A tryptophan, with an arginine as its neighbor in the same helix, is the most distinctive residue of this site on an excisionase family protein from Synechococcus sp. CBW1108. The binder was a nanobody, numbered here sequentially along its chain, as is the target.

Target sequence: MRIPTLTPLNPKWVAQRAAADQLGISERTLLRWRTAGFLKLGVHYRRKFPAPNSPLLYQLELCERAMIQACARDARTLELVGA

Starting nanobody: QVQLVESGGGSVQAGGSLRLSCAASGSIDSRYVMAWFRQAPGKGREGVAVISSLGVYYDAVKGRFTISQDNAKNTLYLQMNSLKPEDTAMYYCAALRINLGGSIPRLLASGSYWGQGTQVTVSS

Every structure and every statement about binding below came from computation, not experiment.

In the starting model, the nanobody's CDR3 reached from that tryptophan, target W33, and its neighbor R32 to a helical stretch bearing M67, C71, D74 and A75. CDR2 met the same stretch around E64 and I68. Each step made substitutions in the baseline, the best design so far, and was compared with it.

## Step 1: CDR2 positions 50 and 57

Basically, V50E with Y57N pushed predicted binding downward. Binder V50 had packed against target I68, and binder Y57 against target E64 and R65. The variant could not be placed reliably, so its contacts were unknown. A charge beside isoleucine and the loss of a broad ring were both plausible costs. The starting design remained the baseline.

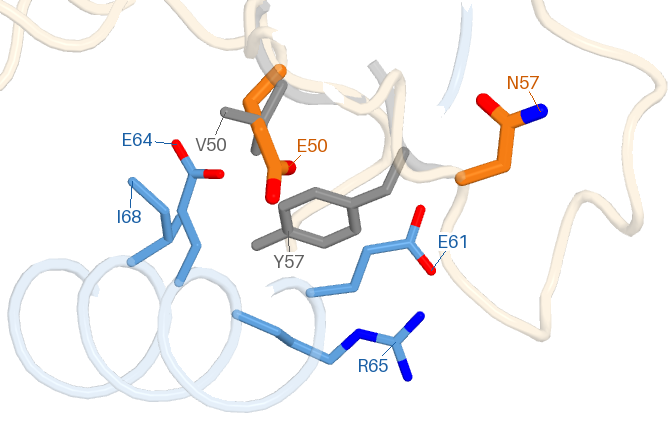
V50E and Y57N overlaid on the earlier pose near target E61, E64, R65 and I68, with old side chains gray, new ones orange and target residues blue. Each close-up shows one of several predicted models, with close polar atoms joined by dashes; the text follows the consensus of the predictions, so the two can differ.

## Step 2: CDR3 positions 105 and 107

On this prediction, P105I with L107A would make binding weaker. The binder's proline had rested against target W33, F38 and M67, while its leucine covered C71, D74 and A75. No dependable pose emerged. Isoleucine lacks proline's backbone constraint and alanine offers little surface, so either might have loosened the loop. Neither was kept.

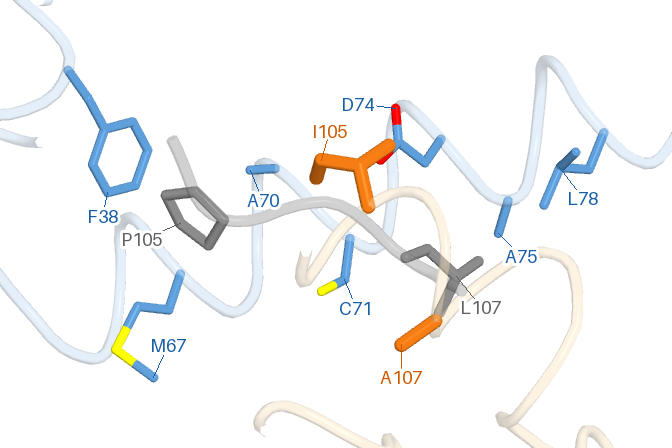
P105I and L107A overlaid on the earlier pose near target F38, M67, C71, D74 and A75.

## Step 3: Positions 53 and 102

Predicted binding of the target after S53D and G102Q deteriorated. Binder S53, in CDR2, had only grazed target P4, whereas G102, in CDR3, made a backbone hydrogen bond to target R32. Glutamine may have disfavored a turn open to glycine, but the variant's placement was too uncertain to tell. The baseline stood.

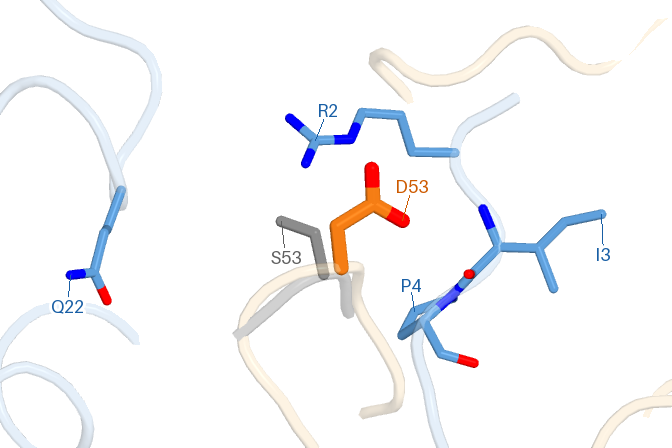
S53D overlaid on the earlier pose near target R2, I3, P4 and Q22.

## Step 4: Leucines 54 and 107

L54N with L107I lowered predicted binding. Binder L54 had lain against target Q22, L60 and E64, and L107 had supplemented its packing with a backbone hydrogen bond to target D74. One substitution added polarity, and the other moved a branch next to the backbone. With no trustworthy pose, their effects could not be separated, and the pair was discarded.

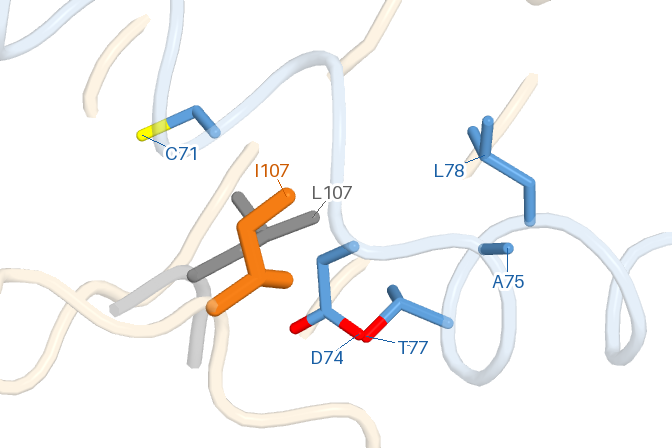
L107I beside target C71, D74, A75 and L78.

## Step 5: CDR3 positions 102 and 106

G102Y and R106Y together would be expected to weaken binding. Binder R106 had formed a salt bridge with target D74, which neutral tyrosine could not reproduce. The other tyrosine brought bulk to the turn beside target R32. Either could explain why the model failed to settle, and the baseline was retained.

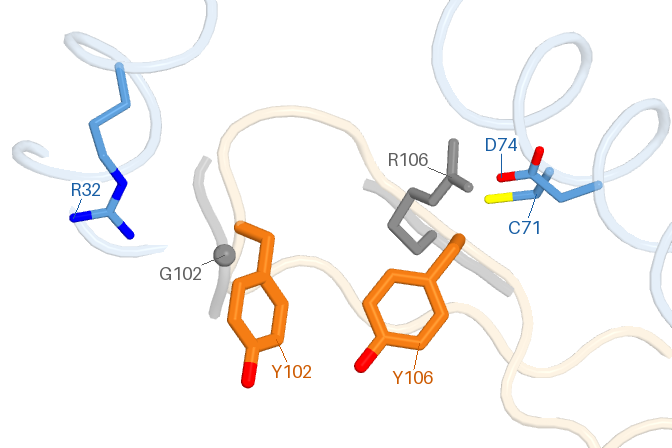
G102Y and R106Y beside target R32, C71 and D74.

## Step 6: Positions 57 and 101

After Y57V and G101I, modelled binding declined. Valine offered less reach than binder Y57 had toward target E64 and R65. Isoleucine probably restricted the backbone through which binder G101 had hydrogen-bonded to target R32. No reliable pose confirmed either idea, and both substitutions were dropped.

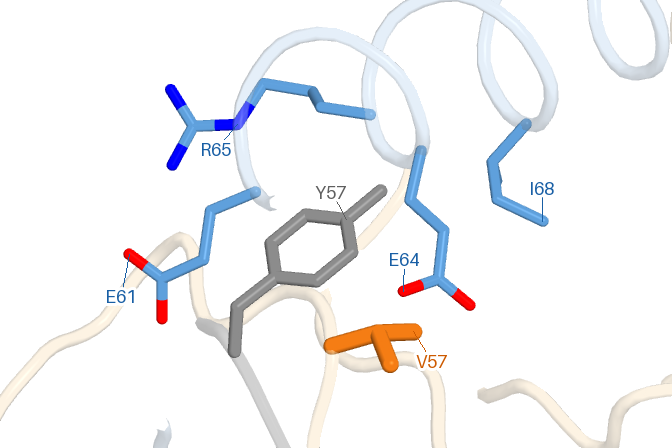
Y57V overlaid on the earlier pose near target E61, E64, R65 and I68.

## Step 7: Positions 51 and 105

I51V with P105T moved predicted binding down. Binder I51, in CDR2, had made no consistent contact with the target. Suspicion therefore fell on threonine, which put a hydroxyl where proline had met target W33, F38 and M67. The pose was uncertain, however, and an indirect effect of valine remained possible. The baseline was unchanged.

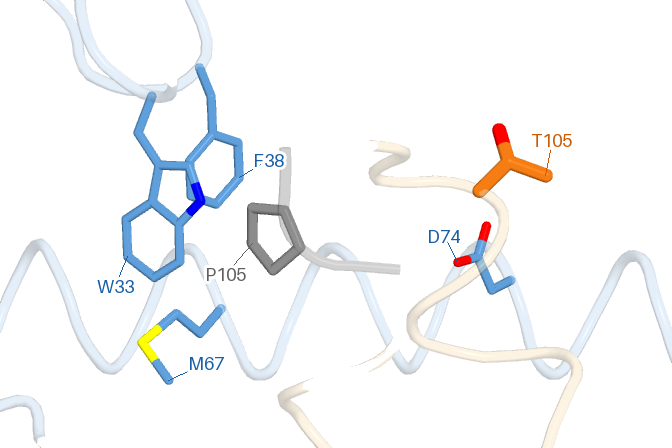
P105T overlaid on the earlier pose near target W33, F38, M67 and D74.

## Step 8: Positions 51 and 105 again

By this calculation, I51Y with P105G would leave binding weaker. Glycine removed both the rigidity of the binder's proline and the ring that had faced target W33 and F38. Tyrosine might also have disturbed the nanobody's own core. The variant found no convincing placement and was set aside.

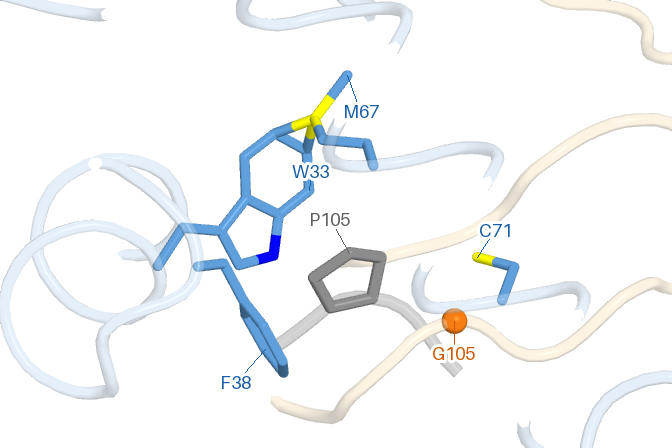
P105G beside target W33, F38, M67 and C71.

## Step 9: CDR3 positions 104 and 105

Computed binding after I104V and P105Y worsened. Binder I104 had packed on target F38, and valine shortened its reach. Tyrosine could in principle have suited the aromatic patch, but no secure pose resulted. Proline's compact, fixed shape may have mattered more than added surface. Neither substitution was retained.

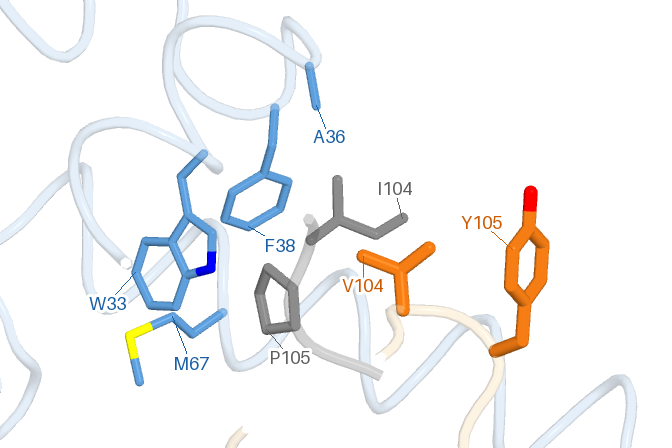
I104V and P105Y overlaid on the earlier pose near target W33, A36, F38 and M67.

## Step 10: Positions 57 and 107

Y57W with L107I drove predicted binding lower. Both preserved chemical class while altering shape: a larger ring where the binder had met target E64 and R65, and different branching where it had met C71, D74 and A75. The complex could not be modelled with assurance, leaving the cause open and the baseline intact.

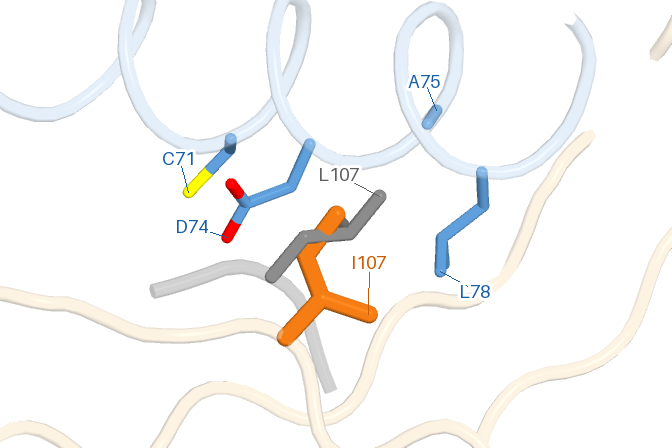
L107I next to target C71, D74, A75 and L78.

## Step 11: Positions 57 and 107 again

In the model, Y57R with L107G would reduce binding. The binder's new arginine might have paired with target E64, but could also have been repelled by R65. Glycine removed the side chain that had covered target C71 and A75. The pose was unresolved, and the variant was not carried forward.

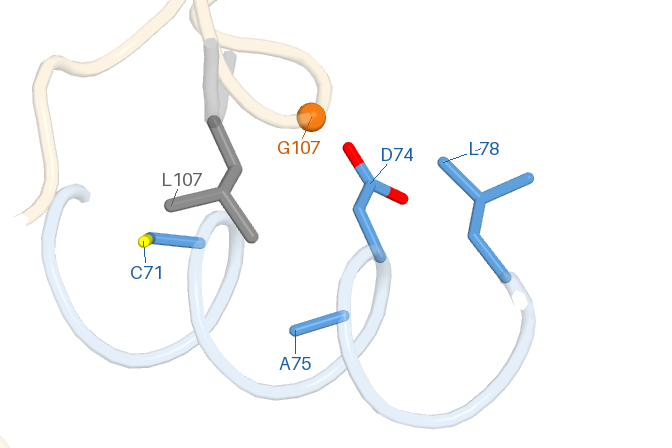
L107G beside target C71, D74, A75 and L78.

## Step 12: CDR3 positions 96 and 107

Predicted binding after L96Y and L107V fell. Binder L96 had just brushed target I68 and C71, and tyrosine may have crowded that space. Valine, like alanine, isoleucine and glycine before it, appeared a poor stand-in for L107, though none was tested alone. Again no reliable pose was found, and the starting design stayed.

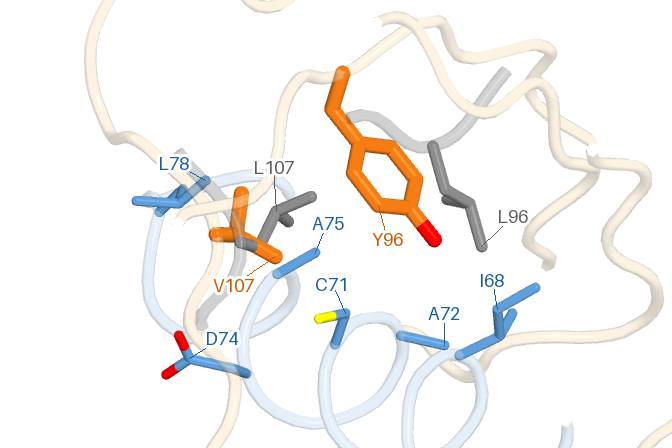
L96Y and L107V beside target I68, C71, A72, D74 and A75.

## Step 13: CDR3 positions 103 and 104

Basically, S103T with I104G pushed predicted binding upward. Binder S103 had only skimmed target R32, W33 and A36, whereas threonine, with its extra methyl group, packed on A36. Glycine gave up isoleucine's packing on target F38, retaining only light contact with it and W33.

The pose shifted. Binder L100 gained a backbone hydrogen bond to target R32, and binder Y58 reached target A72, while Y57 lost its packing on R65. Less bulk and more backbone freedom may have let the loop settle differently. The pair entered the baseline.

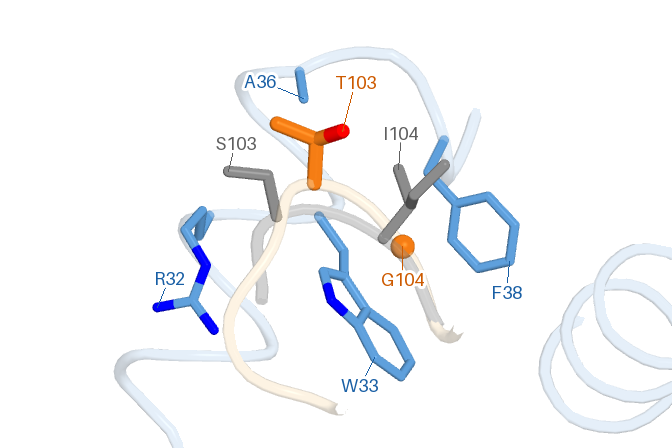
S103T and I104G beside target R32, W33, A36 and F38.

## Step 14: Positions 57 and 105

On this prediction, Y57F with P105S would make binding much weaker. Binder Y57 now lay only loosely near target M67, I68 and C71, while P105 packed on W33, F38, M67 and A70. Putting polar, flexible serine in that hydrophobic hollow seemed the likelier cost, although the variant had no dependable pose. The step 13 design remained the baseline.

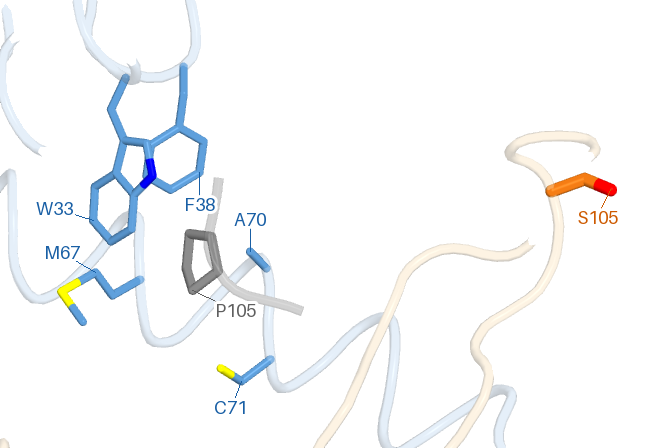
P105S overlaid on the earlier pose near target W33, F38, M67, A70 and C71.

## Step 15: Positions 58 and 100

Predicted binding of the target after Y58I and L100F improved greatly. In CDR2, tyrosine had packed on target A72, and isoleucine extended this to I68 and Q69. In CDR3, phenylalanine kept leucine's packing on target W33 and the backbone bond to R32, and also reached I25.

The pose moved again, bringing binder V33 against target I68 and C71, and binder V50 against A72. A closer hydrophobic fit in both loops probably explained the gain, though neither substitution could be credited alone. Both joined the baseline.

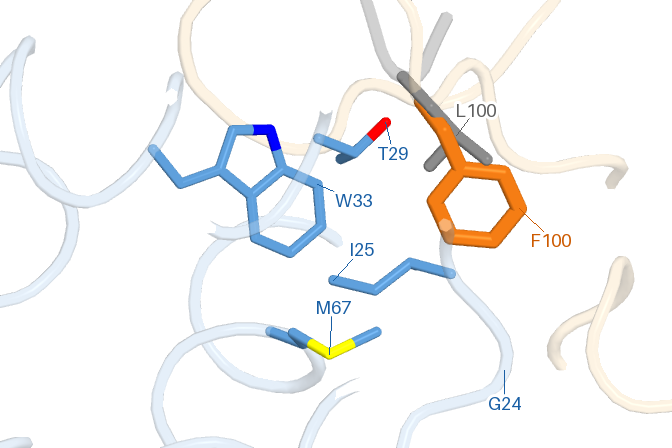
L100F beside target G24, I25, T29, W33 and M67.

## Step 16: Positions 58 and 101

I58A with G101S sent predicted binding sharply down. Alanine was probably too short to span target I68, Q69 and A72 as binder I58 had. Serine, though small, may have strained the glycine turn that bonded to target R32. No credible pose remained to distinguish these explanations, and the step 15 design was kept.

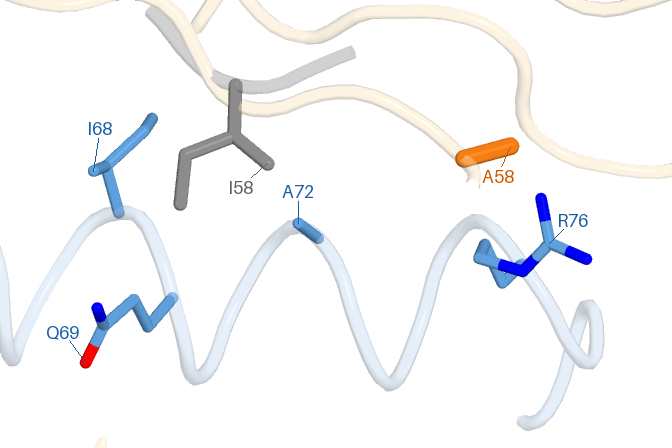
I58A overlaid on the earlier pose near target I68, Q69, A72 and R76.

## Step 17: CDR2 positions 52 and 54

S52N with L54N would be expected to strengthen binding. Binder N52 preserved serine's hydrogen bond to target E64, though not its packing. Binder N54 kept leucine's packing on E64 and added a hydrogen bond, amides being good donors to a carboxylate. L54N had fared poorly in step 4, but with a different companion substitution and an earlier baseline. This pair was carried forward.

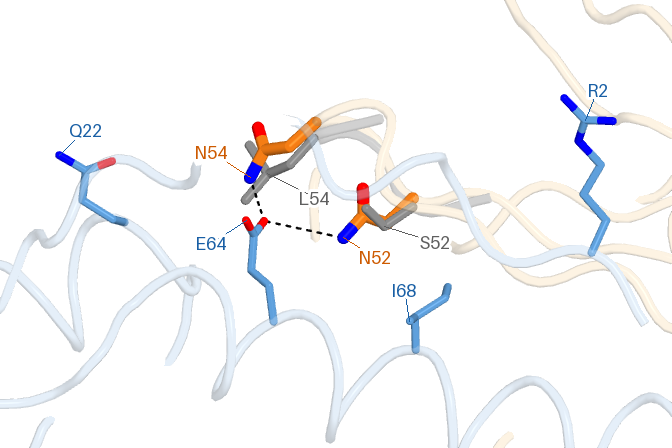
S52N and L54N beside target R2, Q22, E64 and I68.

## Step 18: Positions 56 and 103

Modelled binding after V56A and T103S remained comparable. Binder position 56 traded packing on target E64 for I68, which binder N52 also reached. Serine lost threonine's packing on target A36 and merely grazed it, W33 and F38. Gains and losses may have cancelled, and the baseline did not change.

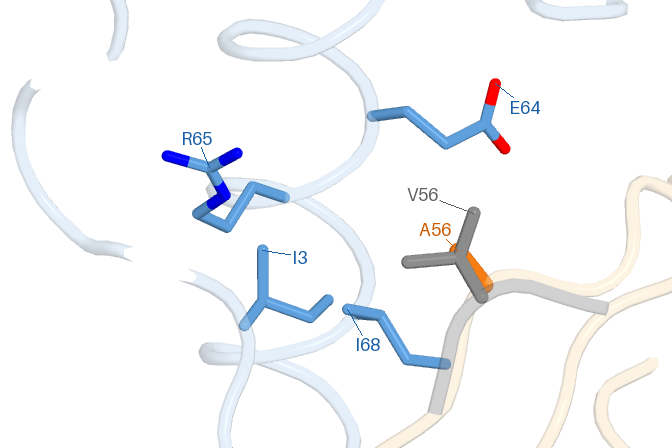
V56A beside target I3, E64, R65 and I68.

## The resulting design

The best design came from step 17 and carried S52N, L54N, Y58I, L100F, S103T and I104G. Its predicted binding far exceeded that of the start, and its interface was modelled with confidence.

Final nanobody: QVQLVESGGGSVQAGGSLRLSCAASGSIDSRYVMAWFRQAPGKGREGVAVINSNGVYIDAVKGRFTISQDNAKNTLYLQMNSLKPEDTAMYYCAALRINFGGTGPRLLASGSYWGQGTQVTVSS

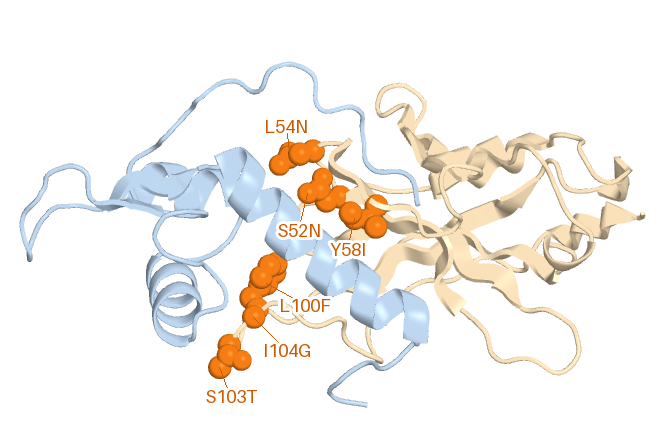
The whole final complex, with the target pale blue, the binder pale orange and side chains that differ from the start as orange spheres.

## What the target wants

Around target W33, the predictions favored an aromatic residue at binder position 100, glycines at 101 and 102 with their backbones bonded to R32, and proline at 105 against W33, F38, M67 and A70. Threonine at 103 with glycine at 104 suited the loop, although serine at 103 was tolerated alongside V56A.

Along the target's other helical stretch, they favored amides at binder positions 52 and 54 for E64, and aliphatic side chains at 50 and 58 for I68 and A72. Binder R106 supplied the salt bridge to target D74. L107 covered target C71, A75 and L80, and its backbone, like that of binder A109, paired with target V81.

The predictions argued against side chains at binder positions 101 and 102, replacing P105 or L107, removing the charge at 106, adding one at 50, or shortening I58. Variants at 57 also fared poorly, despite its fading contacts. Because substitutions always came in pairs, these cautions were strongest where several different replacements agreed.